Refining a minibinder against the DevR response regulatory domain

The target is the response regulatory domain of DevR (DosR), a DNA-binding transcriptional activator from Mycobacterium tuberculosis. The site combines a partly hydrophobic helical face with neighbouring loops rich in polar and charged side chains.

Target sequence: KVFLVDDHEVVRRGLVDLLGADPELDVVGEAGSVAEAMARVPAARPDVAVLDVRLPDGNGIELCRDLLSRMPDLRCLILTSYTSDEAMLDAILAGASGYVVKDIKGMELARAVKDVG

Starting minibinder, 88 residues: SISRAELEKMSAAELERLIAENQAAFAAFTKEFEARMERIFDALRASSDSAERREIRRERAETYQIYFRAEGDHYRIVDQSREIIRRQ

The two are predicted to dock like this:
């Protein structure tokens, strides 16, 4: 019920392991790019999509907007390397349900995913 | 790391040089991160001792945390520098 989009394979591996350790979460798919996510997310039908802001072929905030236009019931959580007031506002305006900084300590990300879902 | 206020004082030429240096440094740092993570993954595959595994997992978490901070600093500096150049 969670779909993860992050372009760095080693980082994505750590995030999938982090989320999969939580018994309330089930990582049902992953993608490394905007194009791959647009192809896979609709078929996977996740409850929550976790979207990295920086992707090789686009912006995760724009991906959020595009996914929600096709899947109005989807919840999107934007995952970022650093925060800014402008980026947070952009995420809210795109329809994101949450906006968090990458944190491998684990409790914040898993809790944010459950709160959004 | 360099603040937005410090970037505001730099010329466009200085900012472009900083961007290039930052990108090169981060690419090198990313290669070191990847190599370190592969050694950590290998160590976990090889270890059956619970105390040893706990220590390796601790190193894993610290390595990711260091990388995420560097990634954040890298993109912030590049983005802010480009924004300032555009306004000039």
């Amino acid at each position: 019920k969670v779909f993860l989009v992050d372009d760095h394979e080693v980082v994505r591996r750590g995030l999938v392991d982090l989320l999969g350790a939580d018994p309330e979460l089930d990582v049902v798919g992953e993608a490394g790019s905007v194009a791959e996510a647009m192809a896979r997310v609709p078929a996977a039908r996740p409850d929550v999509a976790v979207l990295d802001v920086r992707l090789p072929d686009g912006n995760g905030i724009e991906l959020c907007r595009d996914l929600l236009s096709r899947m109005p019931d989807l919840r999107c959580l934007i995952l970022t390397s650093y925060t800014s007031d402008e980026a947070m506002l952009d995420a809210i305006l795109a329809g994101a349900s949450g906006y968090v900084v990458k944190d491998i300590k684990g409790m914040e990300l898993a809790r944010a995913v459950k709160d959004v879902g | 790391s360099i603040s937005r206020a410090e970037l505001e004082k730099m010329s466009a030429a200085e900012l472009e040089r900083l961007i290039a240096e930052n990108q090169a440094a981060f690419a090198a740092f990313t290669k070191e991160f990847e190599a370190r993570m592969e050694r950590i993954f290998d160590a976990l595959r090889a270890s059956s001792d619970s105390a040893e595994r706990r220590e390796i997992r601790r190193e894993r978490a610290e390595t990711y945390q260091i990388y995420f901070r560097a990634e954040g600093d890298h993109y912030r500096i590049v983005d802010q520098s480009r924004e300032i150049i555009r306004r000039q």

All structures and binding effects here are computed, not measured. Each step alters the incumbent, the best design so far. Target residues are labelled as such; all others belong to the binder.

Step 1. F41 in binder helix 2 rests against target V10 and R13, while A61 in helix 3 grazes target I104. What do F41I and A61I do together?

Prediction: Little changes, and the incumbent stays. I41 only brushes target R13, and I61 skims target I104 and K105. A new hydrogen bond from Q65 to target D103 may offset the lost packing.

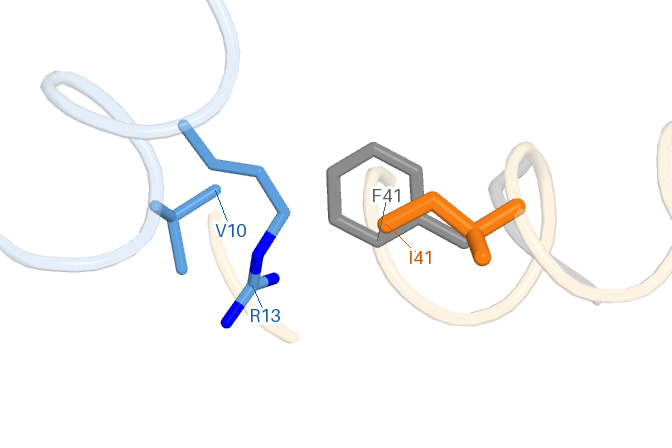
F41I beside target V10 and R13, with the old side chain gray, the new one orange and target residues blue. Only one of the repeated predictions is pictured each time, with dashes for its possible hydrogen bonds; the description keeps to bonds found in a majority of the models.

Step 2. R76 in helix 3 lies against target Y82. How does R76I fare?

Prediction: The variant is a far poorer predicted binder and is dropped. It cannot be placed reliably, so its contacts are unknown. Perhaps short, branched isoleucine cannot replace arginine's long reach along the ring.

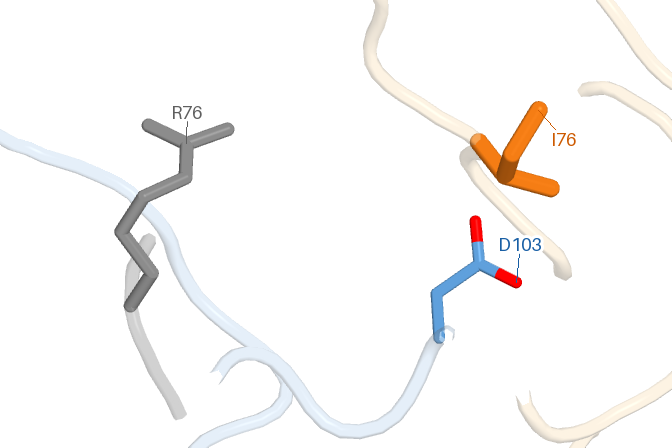
R76I with target D103, the old binder overlaid on the new pose.

Step 3. F68 in helix 3 nestles among target V11, K102 and I104. What follows from F68L?

Prediction: The designs perform alike in silico, so F68 stays. Leucine still meets target V11 and K102 and trades target I104 for D103, suggesting that a smaller hydrophobic side chain can serve here.

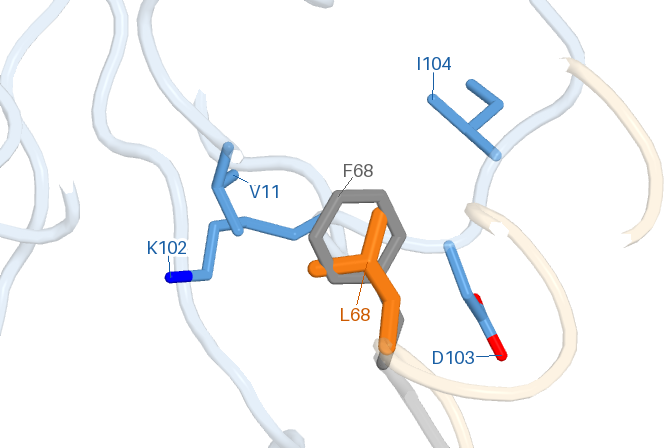
F68L with target V11, K102, D103 and I104.

Step 4. D79 in helix 3 forms a salt bridge with target R54, and both touches and hydrogen-bonds to target Y82. What does D79F do?

Prediction: It underperforms in silico and is discarded. Its placement is uncertain, but phenylalanine can supply neither polar interaction, a plausible cause.

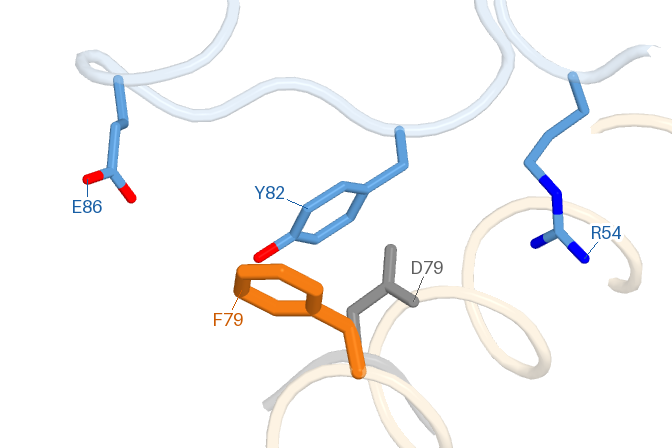
D79F with target R54, Y82 and E86.

Step 5. What if D79H puts a polar ring in place of that same partner of target R54 and Y82?

Prediction: This too is a poorer predicted binder, with no dependable placement, and D79 remains. Histidine can hydrogen-bond but lacks negative charge, so the salt bridge probably matters.

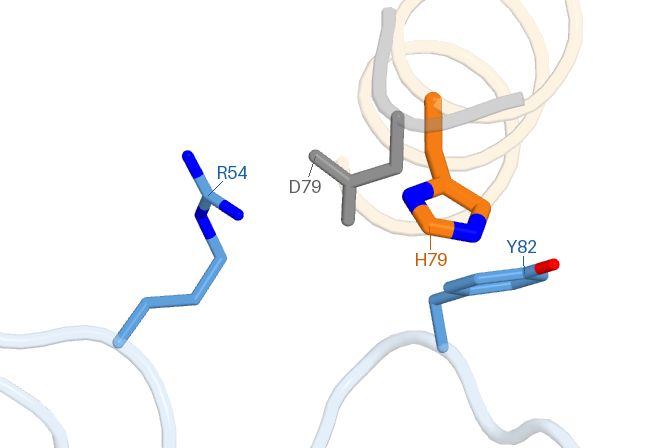
D79H with target R54 and Y82.

Step 6. Y75, one helical turn from D79, leans on target R54 and Y82. What is the effect of Y75D?

Prediction: The modelled interface improves, making this the incumbent. D75 keeps both contacts while adding a salt bridge to target R54 and a hydrogen bond to target S81. A second carboxylate apparently suits the arginine and nearby hydroxyl better than a ring does.

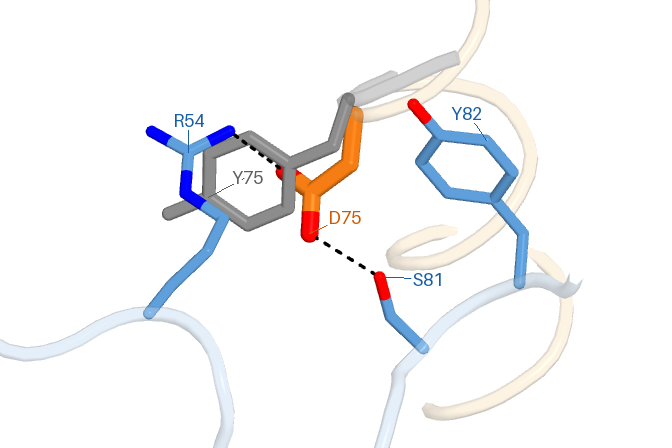
Y75D with target R54, S81 and Y82.

Step 7. R60 in helix 3 only just reaches target D17. How does R60M compare?

Prediction: It roughly ties in silico and is not kept. Methionine settles against target D17 and L18, and R57 forms a salt bridge with target D17. These added contacts do not explain the unchanged result.

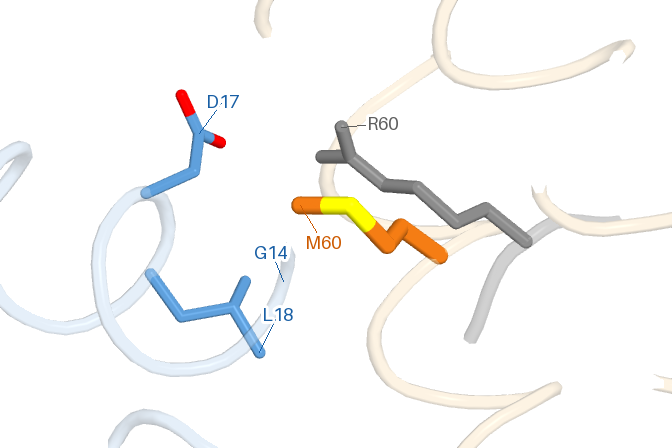
R60M with target G14, D17 and L18.

Step 8. G72 in helix 3 makes glancing contact with target S81 and Y82. What comes of G72A?

Prediction: The modelled interface holds level, and G72 stays. Although alanine generally favors helices, its methyl group hardly engages those same residues, which may be why it adds little.

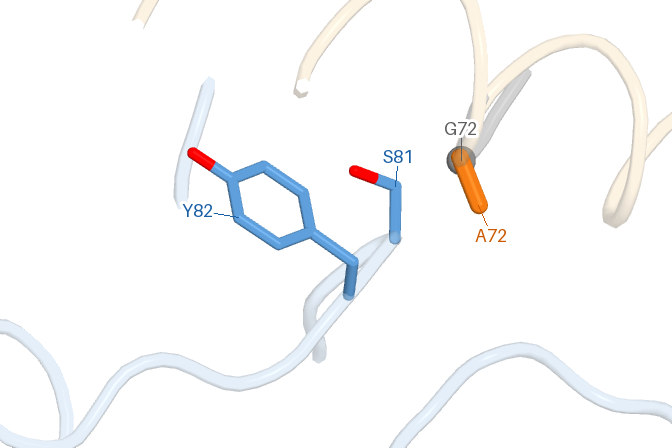
G72A with target S81 and Y82.

Step 9. D75 pairs with target R54, hydrogen-bonds to target S81 and touches target Y82. What happens with D75F?

Prediction: The modelled interface deteriorates, so D75 is retained. Phenylalanine lies against target R54 and Y82 without either polar bond, much as tyrosine does. Both comparisons point to those bonds as aspartate's advantage.

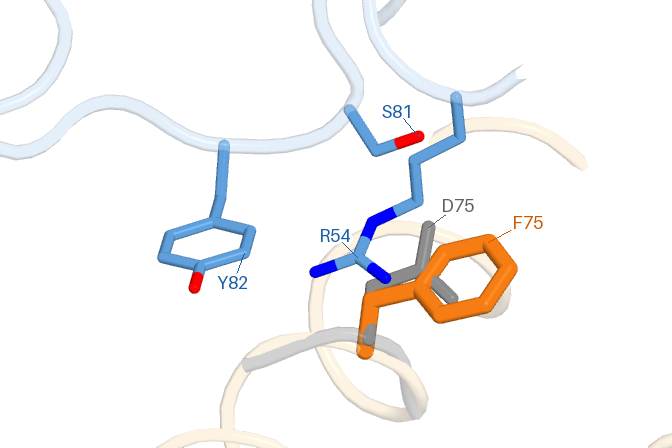
D75F with target R54, S81 and Y82.

Step 10. Y64 in helix 3 contacts target V10, G14 and I104, hydrogen-bonding to the backbone of the first two. Where does Y64L lead?

Prediction: The variant outperforms the incumbent in silico and replaces it. L64 keeps only the contact with target G14, but F41 now also reaches that glycine, F68 meets target L15, and E34 meets target V10. The smaller side chain may let the helices seat more closely, outweighing the lost hydrogen bonds.

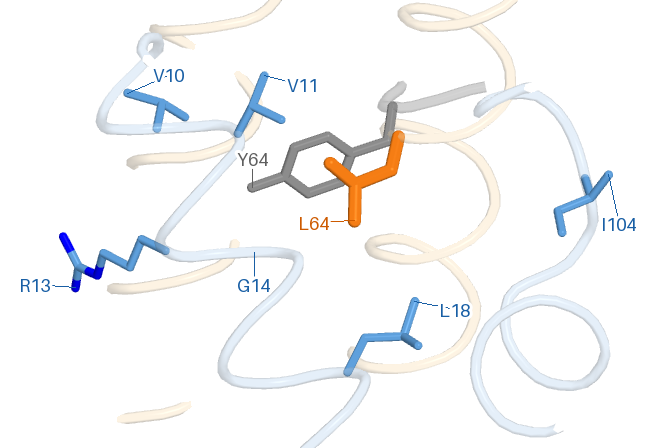
Y64L with target V10, V11, R13, G14, L18 and I104.

Step 11. K31 in helix 2 has no lasting contact with the target. What does K31A bring?

Prediction: Computed binding is about the same, and the incumbent stands. Alanine is equally unengaged, as expected for a position outside the interface.

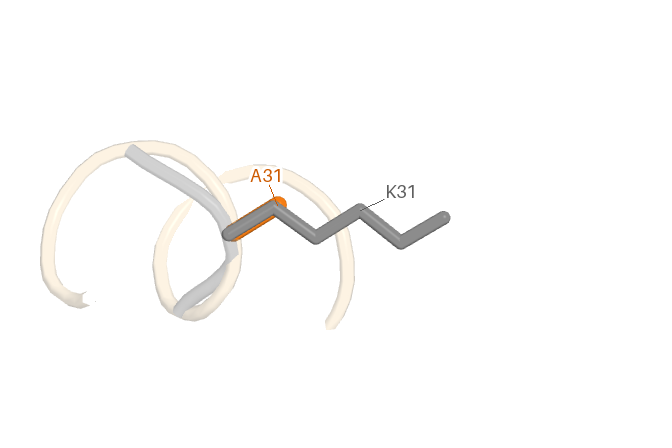
K31A, with no target residue near enough to draw.

Step 12. Binder R17 in helix 2 has no consistent target partner, while R60 now forms a salt bridge with target D17. How do R17A and R60M fare together?

Prediction: The result is a better predicted binder, and both substitutions carry forward. A17 stays unengaged, while M60 spreads over target G14, D17 and L18. R57 takes over the salt bridge and touches target A21, and L64 reaches target V11. Extra packing with charge pairing preserved may explain the gain. However, R60M alone makes no clear difference in step 7, before Y64L, so neither substitution can take sole credit.

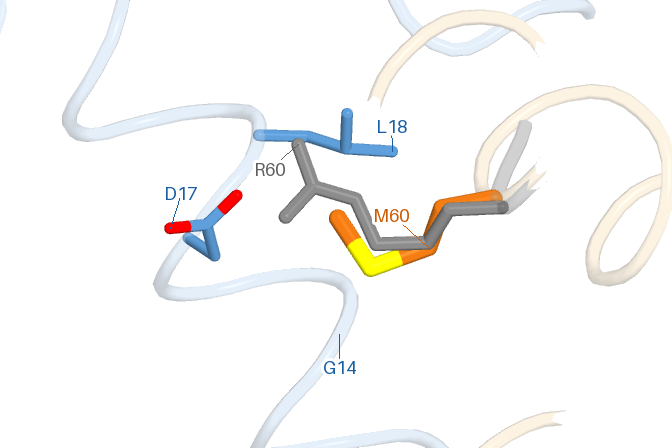
R60M with target G14, D17 and L18.

Step 13. F68 now contacts target V11, L15, K102 and D103, while D79 bonds to target R54 and Y82. What do F68Q and D79Y produce?

Prediction: The pair underperforms in silico and is set aside. Q68 retains only target K102, and Y79 touches target Y82 but loses both polar bonds. Reduced hydrophobic packing, lost charge pairing or both could be responsible.

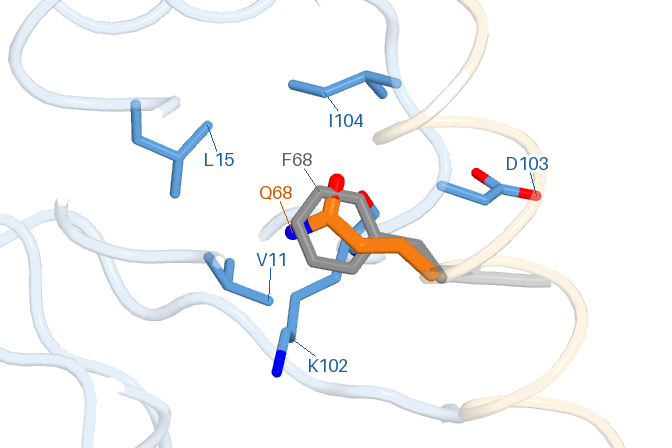
F68Q with target V11, L15, K102, D103 and I104.

Step 14. F33 in helix 2 covers target V10 and V11. How does F33W perform?

Prediction: It is a comparable predicted binder, so F33 remains. Tryptophan covers the same valines, suggesting that phenylalanine is already large enough.

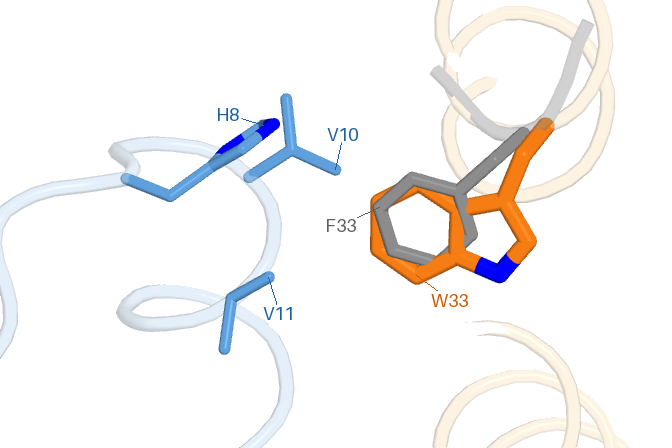
F33W with target H8, V10 and V11.

Step 15. E34 in helix 2 hydrogen-bonds to target H8 and touches target V10, while F68 sits against target V11, L15, K102 and D103. What results from E34Q with F68E?

Prediction: The modelled interface deteriorates, and neither is kept. Q34 loses the hydrogen bond. E68 gains a salt bridge with target K102 but leaves target V11 and L15. The new charge pair seemingly cannot repay these losses, though the two substitutions' effects cannot be separated.

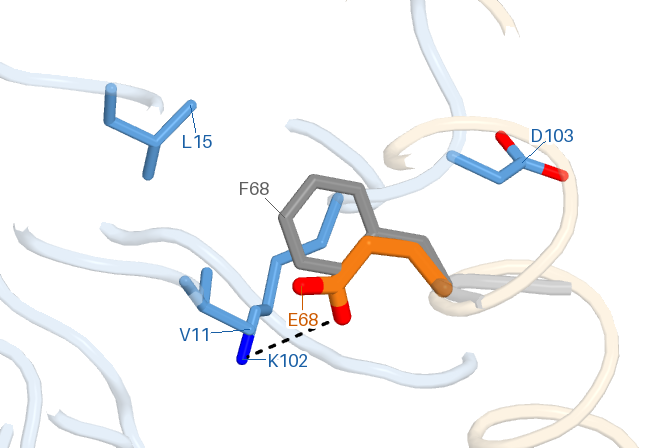
F68E with target V11, L15, K102 and D103.

The best design overall comes from step 12. Carrying R17A, R60M, Y64L and Y75D, it is a far better predicted binder than the start, with a confidently modelled interface.

Final sequence: SISRAELEKMSAAELEALIAENQAAFAAFTKEFEARMERIFDALRASSDSAERREIRREMAETLQIYFRAEGDHDRIVDQSREIIRRQ

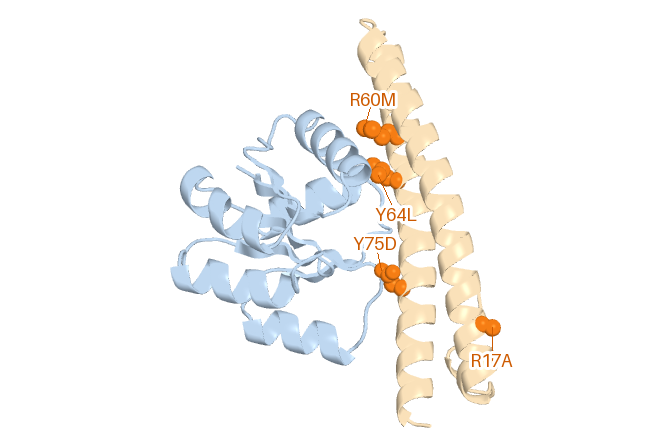
The final complex, with the target pale blue, the binder pale orange and side chains differing from the start as orange spheres.

At the target loops bearing R54, S81 and Y82, the predictions favor aspartates at binder positions 75 and 79, with R76 alongside the tyrosine. They argue against rings at 75 or 79, and especially against isoleucine at 76.

Along the target helix bearing V10, V11, G14, L15 and L18, they favor hydrophobic cover: an aromatic at binder position 33, leucine rather than tyrosine at 64, and phenylalanine or leucine at 68, accompanied by M37, F41 and M60. Polar replacements at 68 look unfavorable, although they appear only in paired substitutions. Around this core, the final model pairs E34 with target H8, E38 with target R13, R57 with target D17 and E71 with target K102.